Student: The target is a RusA family crossover junction endodeoxyribonuclease from Burkholderiales.

Target sequence: MPARSPVAPDPIALPLQQPVTLMLPYPVSANRYWRSYVVQGHVQTVVSSEAKAYRREVAWLLKIAKIREPIFGRIALTVTLHPKMPQDARQRMRKYGDQWEDGVSCIDLDNSLKILLDALKGRVFIDDRFVWRIHAERGEPTAEAHVEVTIARVPYVQPQQSLFDSMPLQPLIEDPFES

Starting minibinder: QYPAYRVKVEHDGKKYDITLTVEDPQYMQRLVFLGRQNPHKGEVYKKAIRILLKRTKSERVRANLLEALEALS

A model of the two together, with the target as the first chain:
Amino acid sequence: MPARSPVAPDPIALPLQQPVTLMLPYPVSANRYWRSYVVQGHVQTVVSSEAKAYRREVAWLLKIAKIREPIFGRIALTVTLHPKMPQDARQRMRKYGDQWEDGVSCIDLDNSLKILLDALKGRVFIDDRFVWRIHAERGEPTAEAHVEVTIARVPYVQPQQSLFDSMPLQPLIEDPFES
Amino acid sequence: QYPAYRVKVEHDGKKYDITLTVEDPQYMQRLVFLGRQNPHKGEVYKKAIRILLKRTKSERVRANLLEALEALS
């Protein structure tokens, strides 16, 4: 089916004017967030009780941050995932040096994005198609595992006629006006 | 940028000096997150909020404090 045209935002009515950074709970693993059953020969996937709890927690944190309705228009998400500091971190640092974090247990970034996008949908943005940019990275281990999410608007750009003038019609190797 | 409110809290025999920037939504979100994650911190934060609720005359500050208290409860 063809994609529906996006509704242009009212510039005066746009609520989020500066980036907002939030601390959110460490995502539940994907295999515990969605559960699959075979029902009458068909696989069905449902949201688990752990996923419902995660969504509620995020909803409260968004409310406290005064994000009470979806932000209209394009958004950018910047995500930093912080796993829990292991109790033996100093021993690992002595043993493995600058590679000590490679052994720290952490959910995959792509799975964490799936969980985060699910929890933010309908609360931060209306539809996934308006998520214009995502930057995600692992951060250092912390005393308590968590994820930091920065939410920002992505500006709209006026159409540019120059996008349609761009193709050179001849080689750029030689200028015919030079002797 | 936001007004800061200092509150002294005693909990389980220890004293805490808590500074609340109640009108900063990002600060309050972090405080609620930390208090929900760690029940000990949550109890300390709730005590600080209750003390400030007795002091404040601002309806906006009061509303923010009540919302945070509900989230921590």

All structures and binding effects here are computed predictions, with no experiment behind them.

How does the binder mutation Q37->R change binding to the target?

Tutor: It is predicted to boost binding. Q37, on the binder's first helix, rests against the target's loop residue E144. Arginine keeps that contact and adds a salt bridge to target E57, so a long, positive side chain seems to suit this acidic patch. This variant becomes the parent sequence.

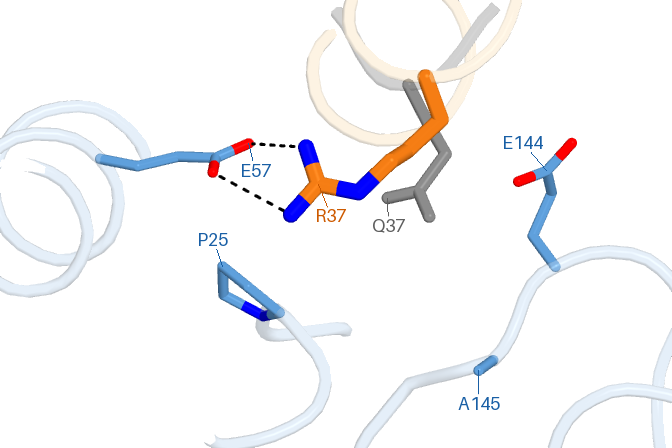
Q37->R near target P25, E57, E144 and A145, with the old side chain gray, the new one orange and target residues blue. Throughout, dashed lines are the polar contacts of just the one model drawn; the text counts only contacts that most of the models share.

Student: Assume R30->A is introduced next. Is binding predicted to drop?

Tutor: Yes, sharply, so R30 stays. Both arginine and alanine touch target M23 from this first-helix position. Alanine gives up reach and charge, but the contacts themselves don't explain so large a loss.

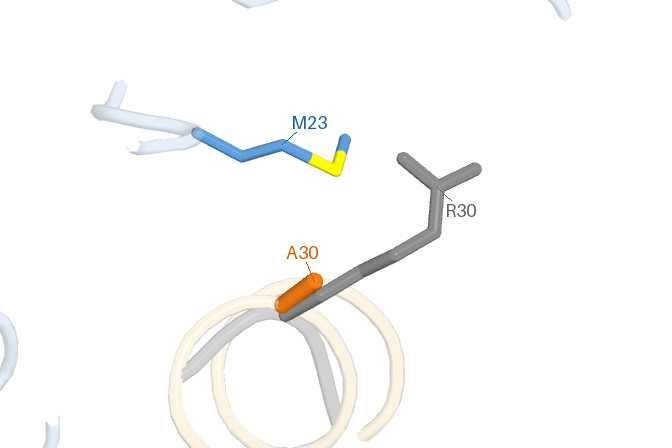
R30->A beside target M23.

Student: My colleague thinks the E67->Y variant binds more poorly than the parent sequence. Is that true?

Tutor: Yes, the prediction agrees. E67, on the binder's third helix, lies against target K63 and I64 and forms salt bridges with K66 and R68. Tyrosine keeps only the I64 contact, and the binder's R36 also loses its salt bridge to target E57. The lost charge pairing is the likely cost, and E67 stays.

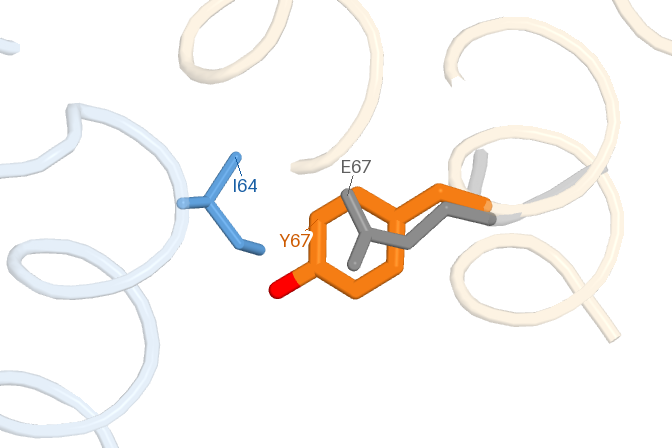
E67->Y beside target I64, with the earlier binder overlaid on the new pose.

Student: What does F33->G do to binding?

Tutor: It severely erodes predicted binding and is discarded. From the first helix, the F33 ring nestles among target M23, L24, P25, L61 and H146. With glycine, the binder cannot be placed reliably on the target, which suggests that the ring anchors it in this largely hydrophobic site.

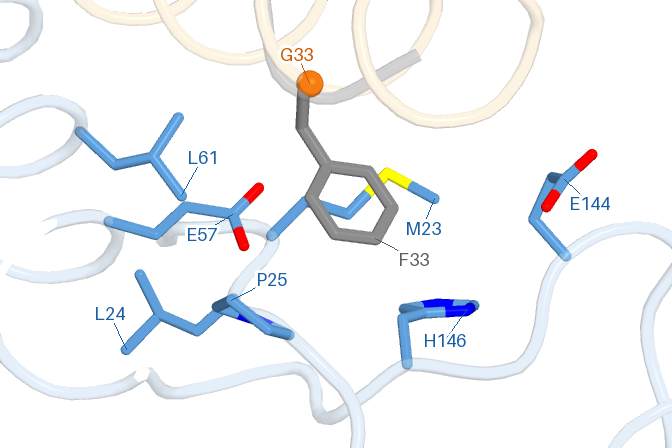
F33->G overlaid on the parent's pose, among target M23, L24, P25, L61 and H146.

Student: Suppose we introduce R60->D. Is binding expected to fall?

Tutor: No, it's expected to stay about level. Neither residue makes steady contact with the target from this spot on the third helix, which may be why even a charge reversal matters little. The parent sequence keeps R60.

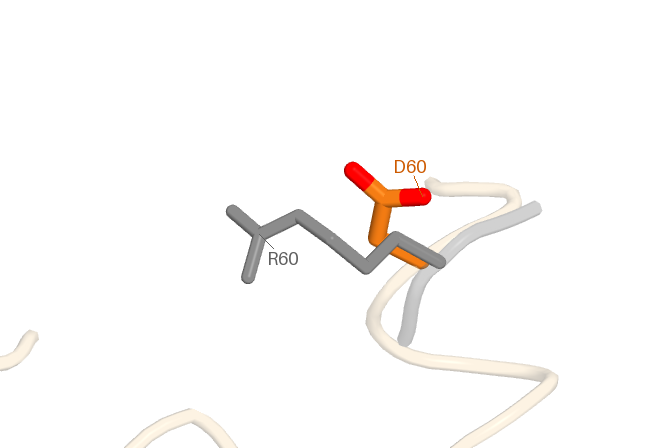
R60->D, with no target residue near enough to be drawn.

Student: Would my colleague be right that Q29->M weakens binding?

Tutor: Yes, predicted binding is far weaker, so it is not kept. Q29, on the first helix, fits among target L22, M23, L61, I64 and A65 and hydrogen bonds to the M23 backbone. Methionine retains most of the packing but loses that bond. Despite the greasy surroundings, the target's backbone appears to need a polar partner.

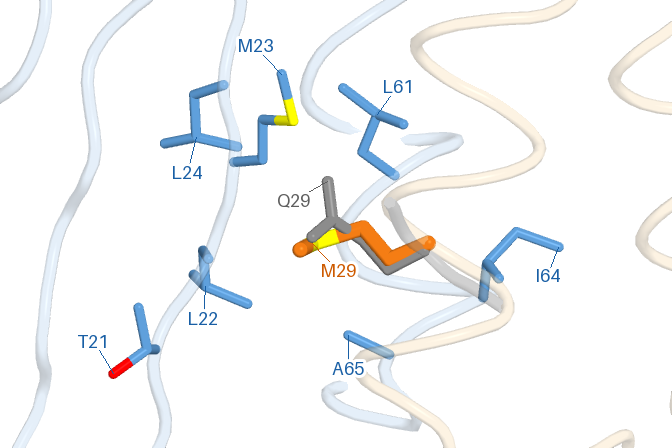
Q29->M among target L22, M23, L61, I64 and A65.

Student: How does R37->S change binding?

Tutor: It lowers predicted binding. Serine still touches target E144, but it is short and uncharged, and the salt bridge to target E57 disappears. That supports the bridge as the source of arginine's advantage, and R37 remains.

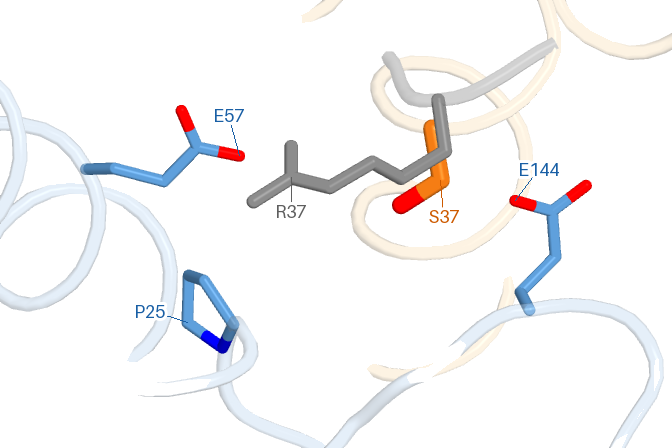
R37->S near target P25, E57 and E144.

Student: If R62->K is introduced, is binding predicted to drop?

Tutor: No, it's predicted to hold roughly steady. This swap on the third helix preserves the charge, and neither side chain consistently reaches the target. Contacts appear elsewhere, including a salt bridge from binder R30 to target E148, but bring no clear benefit. The parent sequence is unchanged.

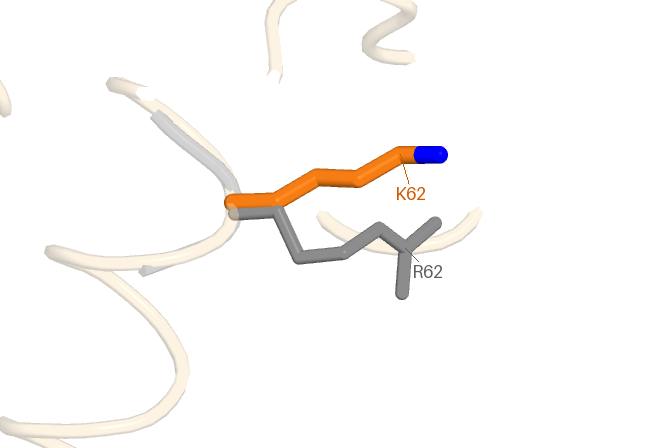
R62->K, with no target residue close enough to show.

Student: My colleague expects F33->G + E67->D to bind more poorly than the parent sequence. What is your opinion?

Tutor: Far more poorly, by the prediction, and neither mutation is kept. Again, no dependable binding arrangement emerges. Glycine removes the anchoring ring, while aspartate shortens the acid that reaches target K66 and R68. F33->G is already very damaging alone, so this says little about E67->D.

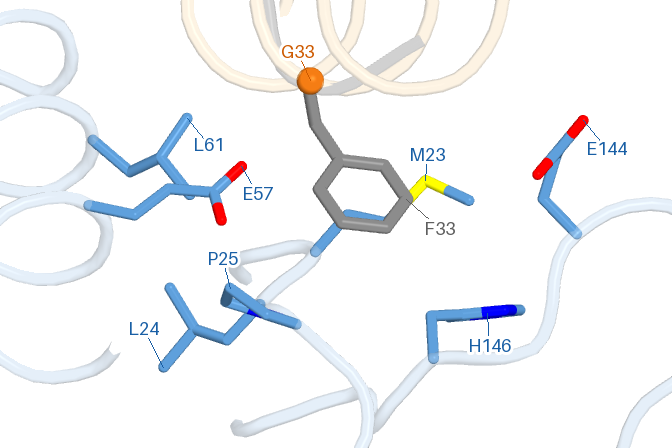
F33->G in the double variant, overlaid on the parent's pose near target M23, L24, P25, L61 and H146.

Student: Briefly, how does L34->W + R36->Y affect binding?

Tutor: It erodes modeled binding, so both first-helix mutations are dropped. L34 only grazes target M23 and E144, whereas tryptophan settles against E144 and H146. Tyrosine at binder position 36 meets target W60 but gives up arginine's salt bridge to E57. The new aromatic packing may not repay that loss, though the two mutations' effects can't be separated.

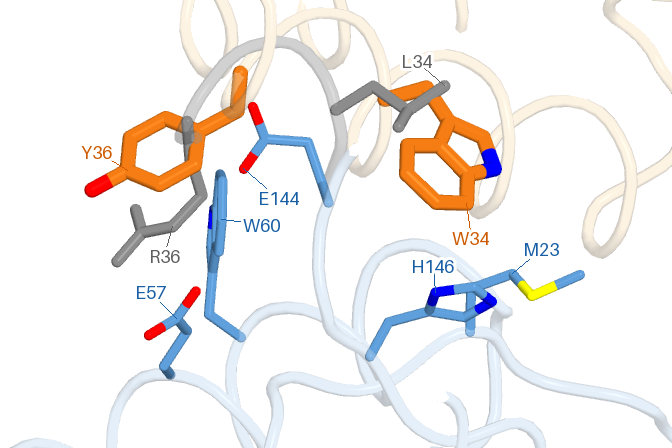
L34->W + R36->Y near target M23, E57, W60, E144 and H146.

Student: Assume R36->E is made alone. Does predicted binding drop?

Tutor: Yes, steeply. Where R36 pairs with target E57, glutamate finds no lasting contact, and the binder sits differently on the target. Repulsion between the acids is a plausible cause. R36 stays.

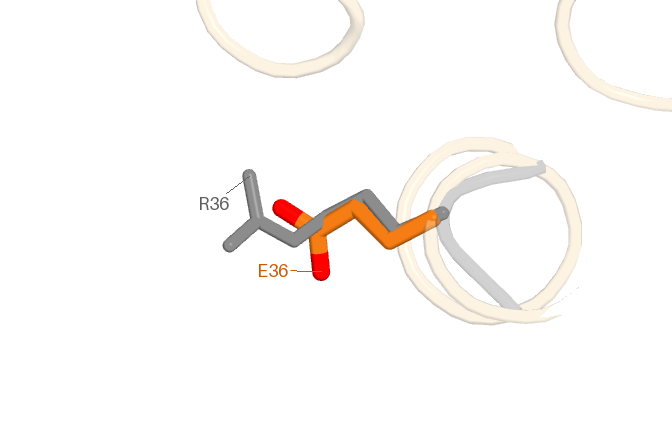
R36->E, with the earlier binder overlaid on the new pose and no target residue near enough to draw.

Student: Is it true, as my colleague suspects, that the Q29->L variant binds less well?

Tutor: Yes, it is predicted to bind much less well and is set aside. Like methionine, leucine touches target L22, M23, L61 and A65 but cannot hydrogen bond to the M23 backbone. Hydrophobic packing, whether from a straight or a branched side chain, seems unable to replace that bond.

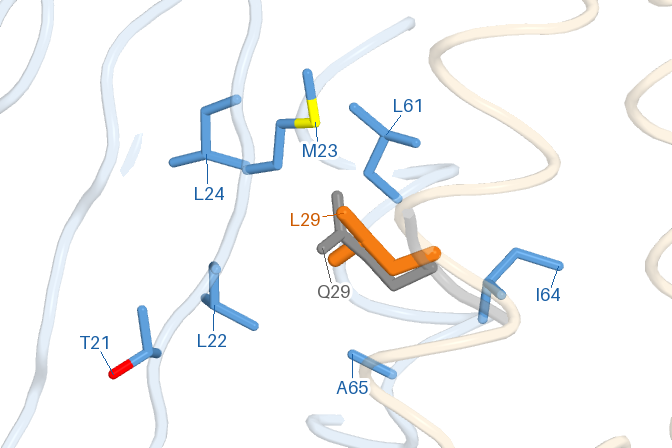
Q29->L among target L22, M23, L61, I64 and A65.

Student: What does Q29->N + N64->D do to binding?

Tutor: It boosts predicted binding, and both mutations enter the parent sequence. The shorter asparagine at position 29 packs only against target L22, but it keeps the hydrogen bond to the M23 backbone and adds one to the L61 backbone. On the third helix, D64 turns a hydrogen bond with target K66 into a salt bridge. Binder Q26 and A71 also gain packing against target T21 and I64, respectively. Either mutation could help, and neither can be credited alone.

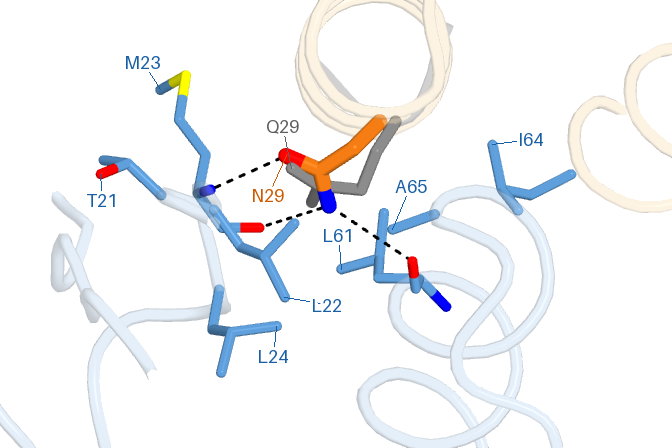
Q29->N from the double variant, near target L22, M23 and L61.

Student: Suppose A71->V is added. Is binding predicted to drop?

Tutor: No, it's predicted to rise, and V71 is carried forward. Both residues touch target W60 and I64 from the third helix, but the larger valine probably covers that hydrophobic surface more fully. Meanwhile, binder R36 gains contact with W60 as binder E70 loses it.

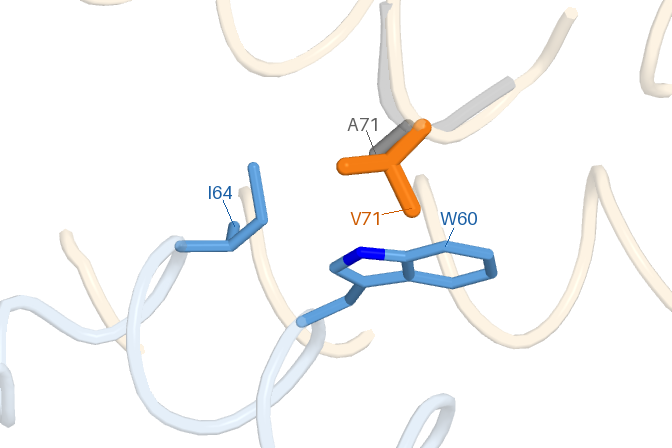
A71->V beside target W60 and I64.

Student: My colleague thinks the binder mutation P25->F gives poorer binding than the parent sequence. Do you agree?

Tutor: Yes, predicted binding is far poorer, so proline stays. Both residues lie against target A65 and K66, and the contacts don't account for the loss. Perhaps the rigid, compact proline shapes this part of the first helix in a way that a bulky ring cannot.

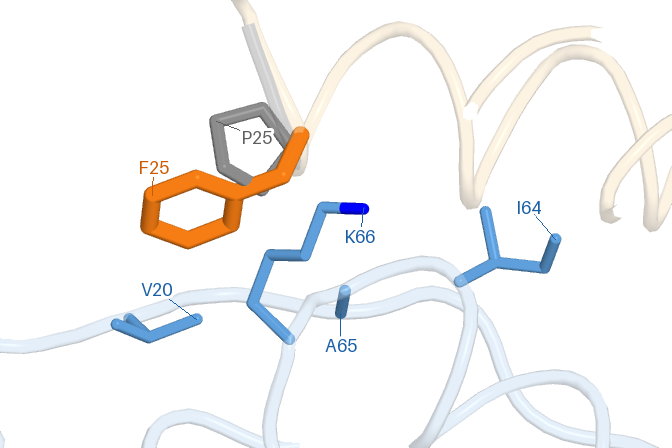
Binder P25->F near target V20, I64, A65 and K66.

Student: How does F33->N change binding?

Tutor: It greatly weakens predicted binding and is rejected. As with glycine, the binder has no trustworthy placement. A small polar amide presumably cannot fill the space that the ring occupies between the target's M23 strand and L61 helix.

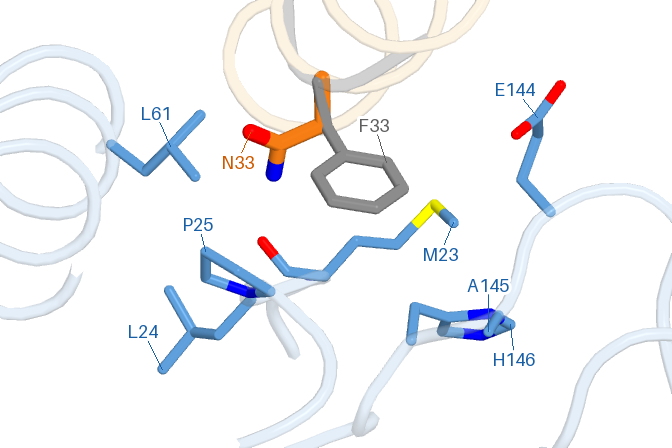
F33->N overlaid on the parent's pose, among target M23, L24, P25, L61 and H146.

Student: And with F33->W, is binding expected to drop?

Tutor: Yes, it's expected to drop, though less than with glycine or asparagine. Tryptophan still meets target M23, L24, L61 and H146, but trades target P25 for E144. The site seems to accept a larger aromatic ring while fitting phenylalanine better, so F33 remains.

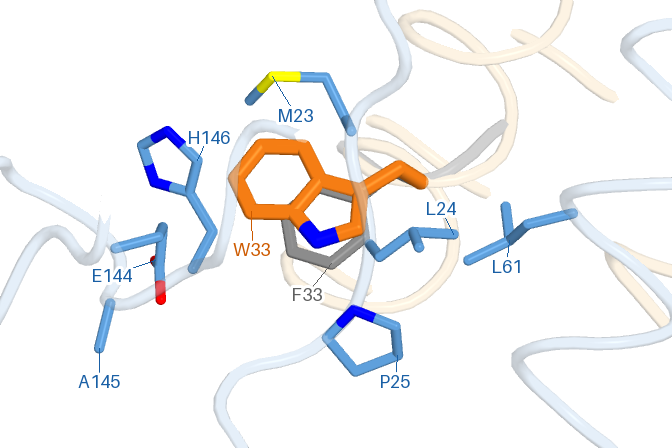
F33->W among target M23, L24, P25, L61, E144 and H146.

Student: My colleague thinks R30->A, made in the present parent sequence, weakens binding. Is that so?

Tutor: No, predicted binding is comparable, and R30 is retained. Either residue touches target M23, just as when this mutation is so costly in the earlier parent sequence. The binder now carries N29, D64 and V71, which may make it less dependent on R30, but the contacts don't settle the matter.

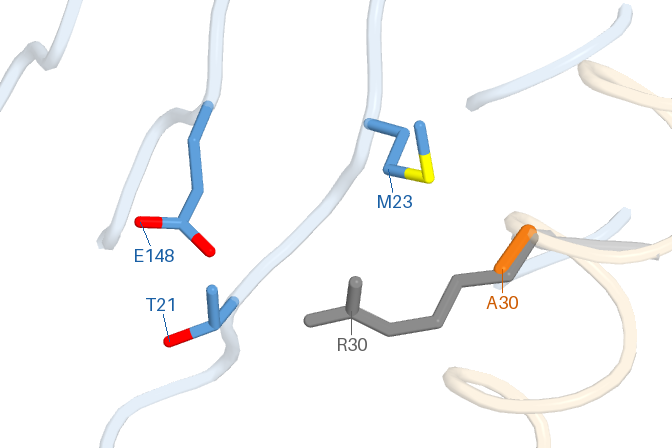
R30->A near target T21, M23 and E148.

Student: Which design comes out best overall?

Tutor: The one carrying Q29->N + Q37->R + N64->D + A71->V. It is predicted to bind far better than the starting design, and its interface is modeled with confidence.

Final sequence: QYPAYRVKVEHDGKKYDITLTVEDPQYMNRLVFLGRRNPHKGEVYKKAIRILLKRTKSERVRADLLEALEVLS

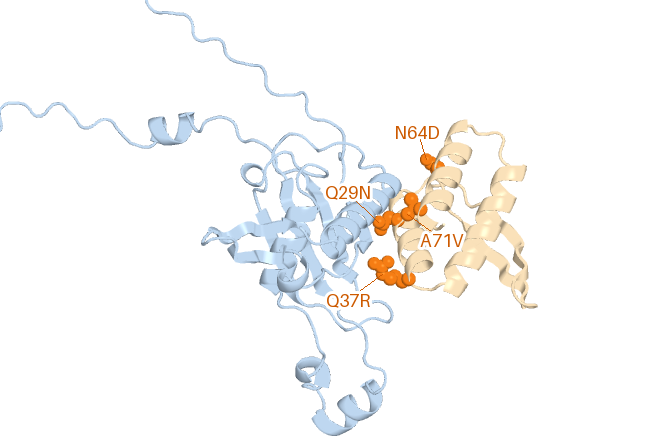
The final complex, with the target pale blue, the binder pale orange and the side chains that differ from the start as orange spheres.

Student: What does this target want from a binder?

Tutor: The predictions favor a hydrophobic center flanked by matched charges. On the binder's first helix, they favor phenylalanine at 33 for the site around target M23 and L61, and an amide at 29 to hydrogen bond with the target's backbone. Arginines at 36 and 37 pair with target E57, and proline is preferred to phenylalanine at binder position 25.

On the third helix, they favor glutamate at 67 for the basic patch of target K63, K66 and R68, and valine at 71 against target W60 and I64. Aspartate at 64 complements target K66, though it is only assessed together with binder N29. Binder positions 60 and 62 tolerate the swaps tried, while the value of R30 depends on the rest of the sequence.

The predictions argue against removing or enlarging the ring at 33, making 29 hydrophobic, or giving up the charges at 36, 37 and 67. Extra bulk does not appear to make up for a lost hydrogen bond or salt bridge.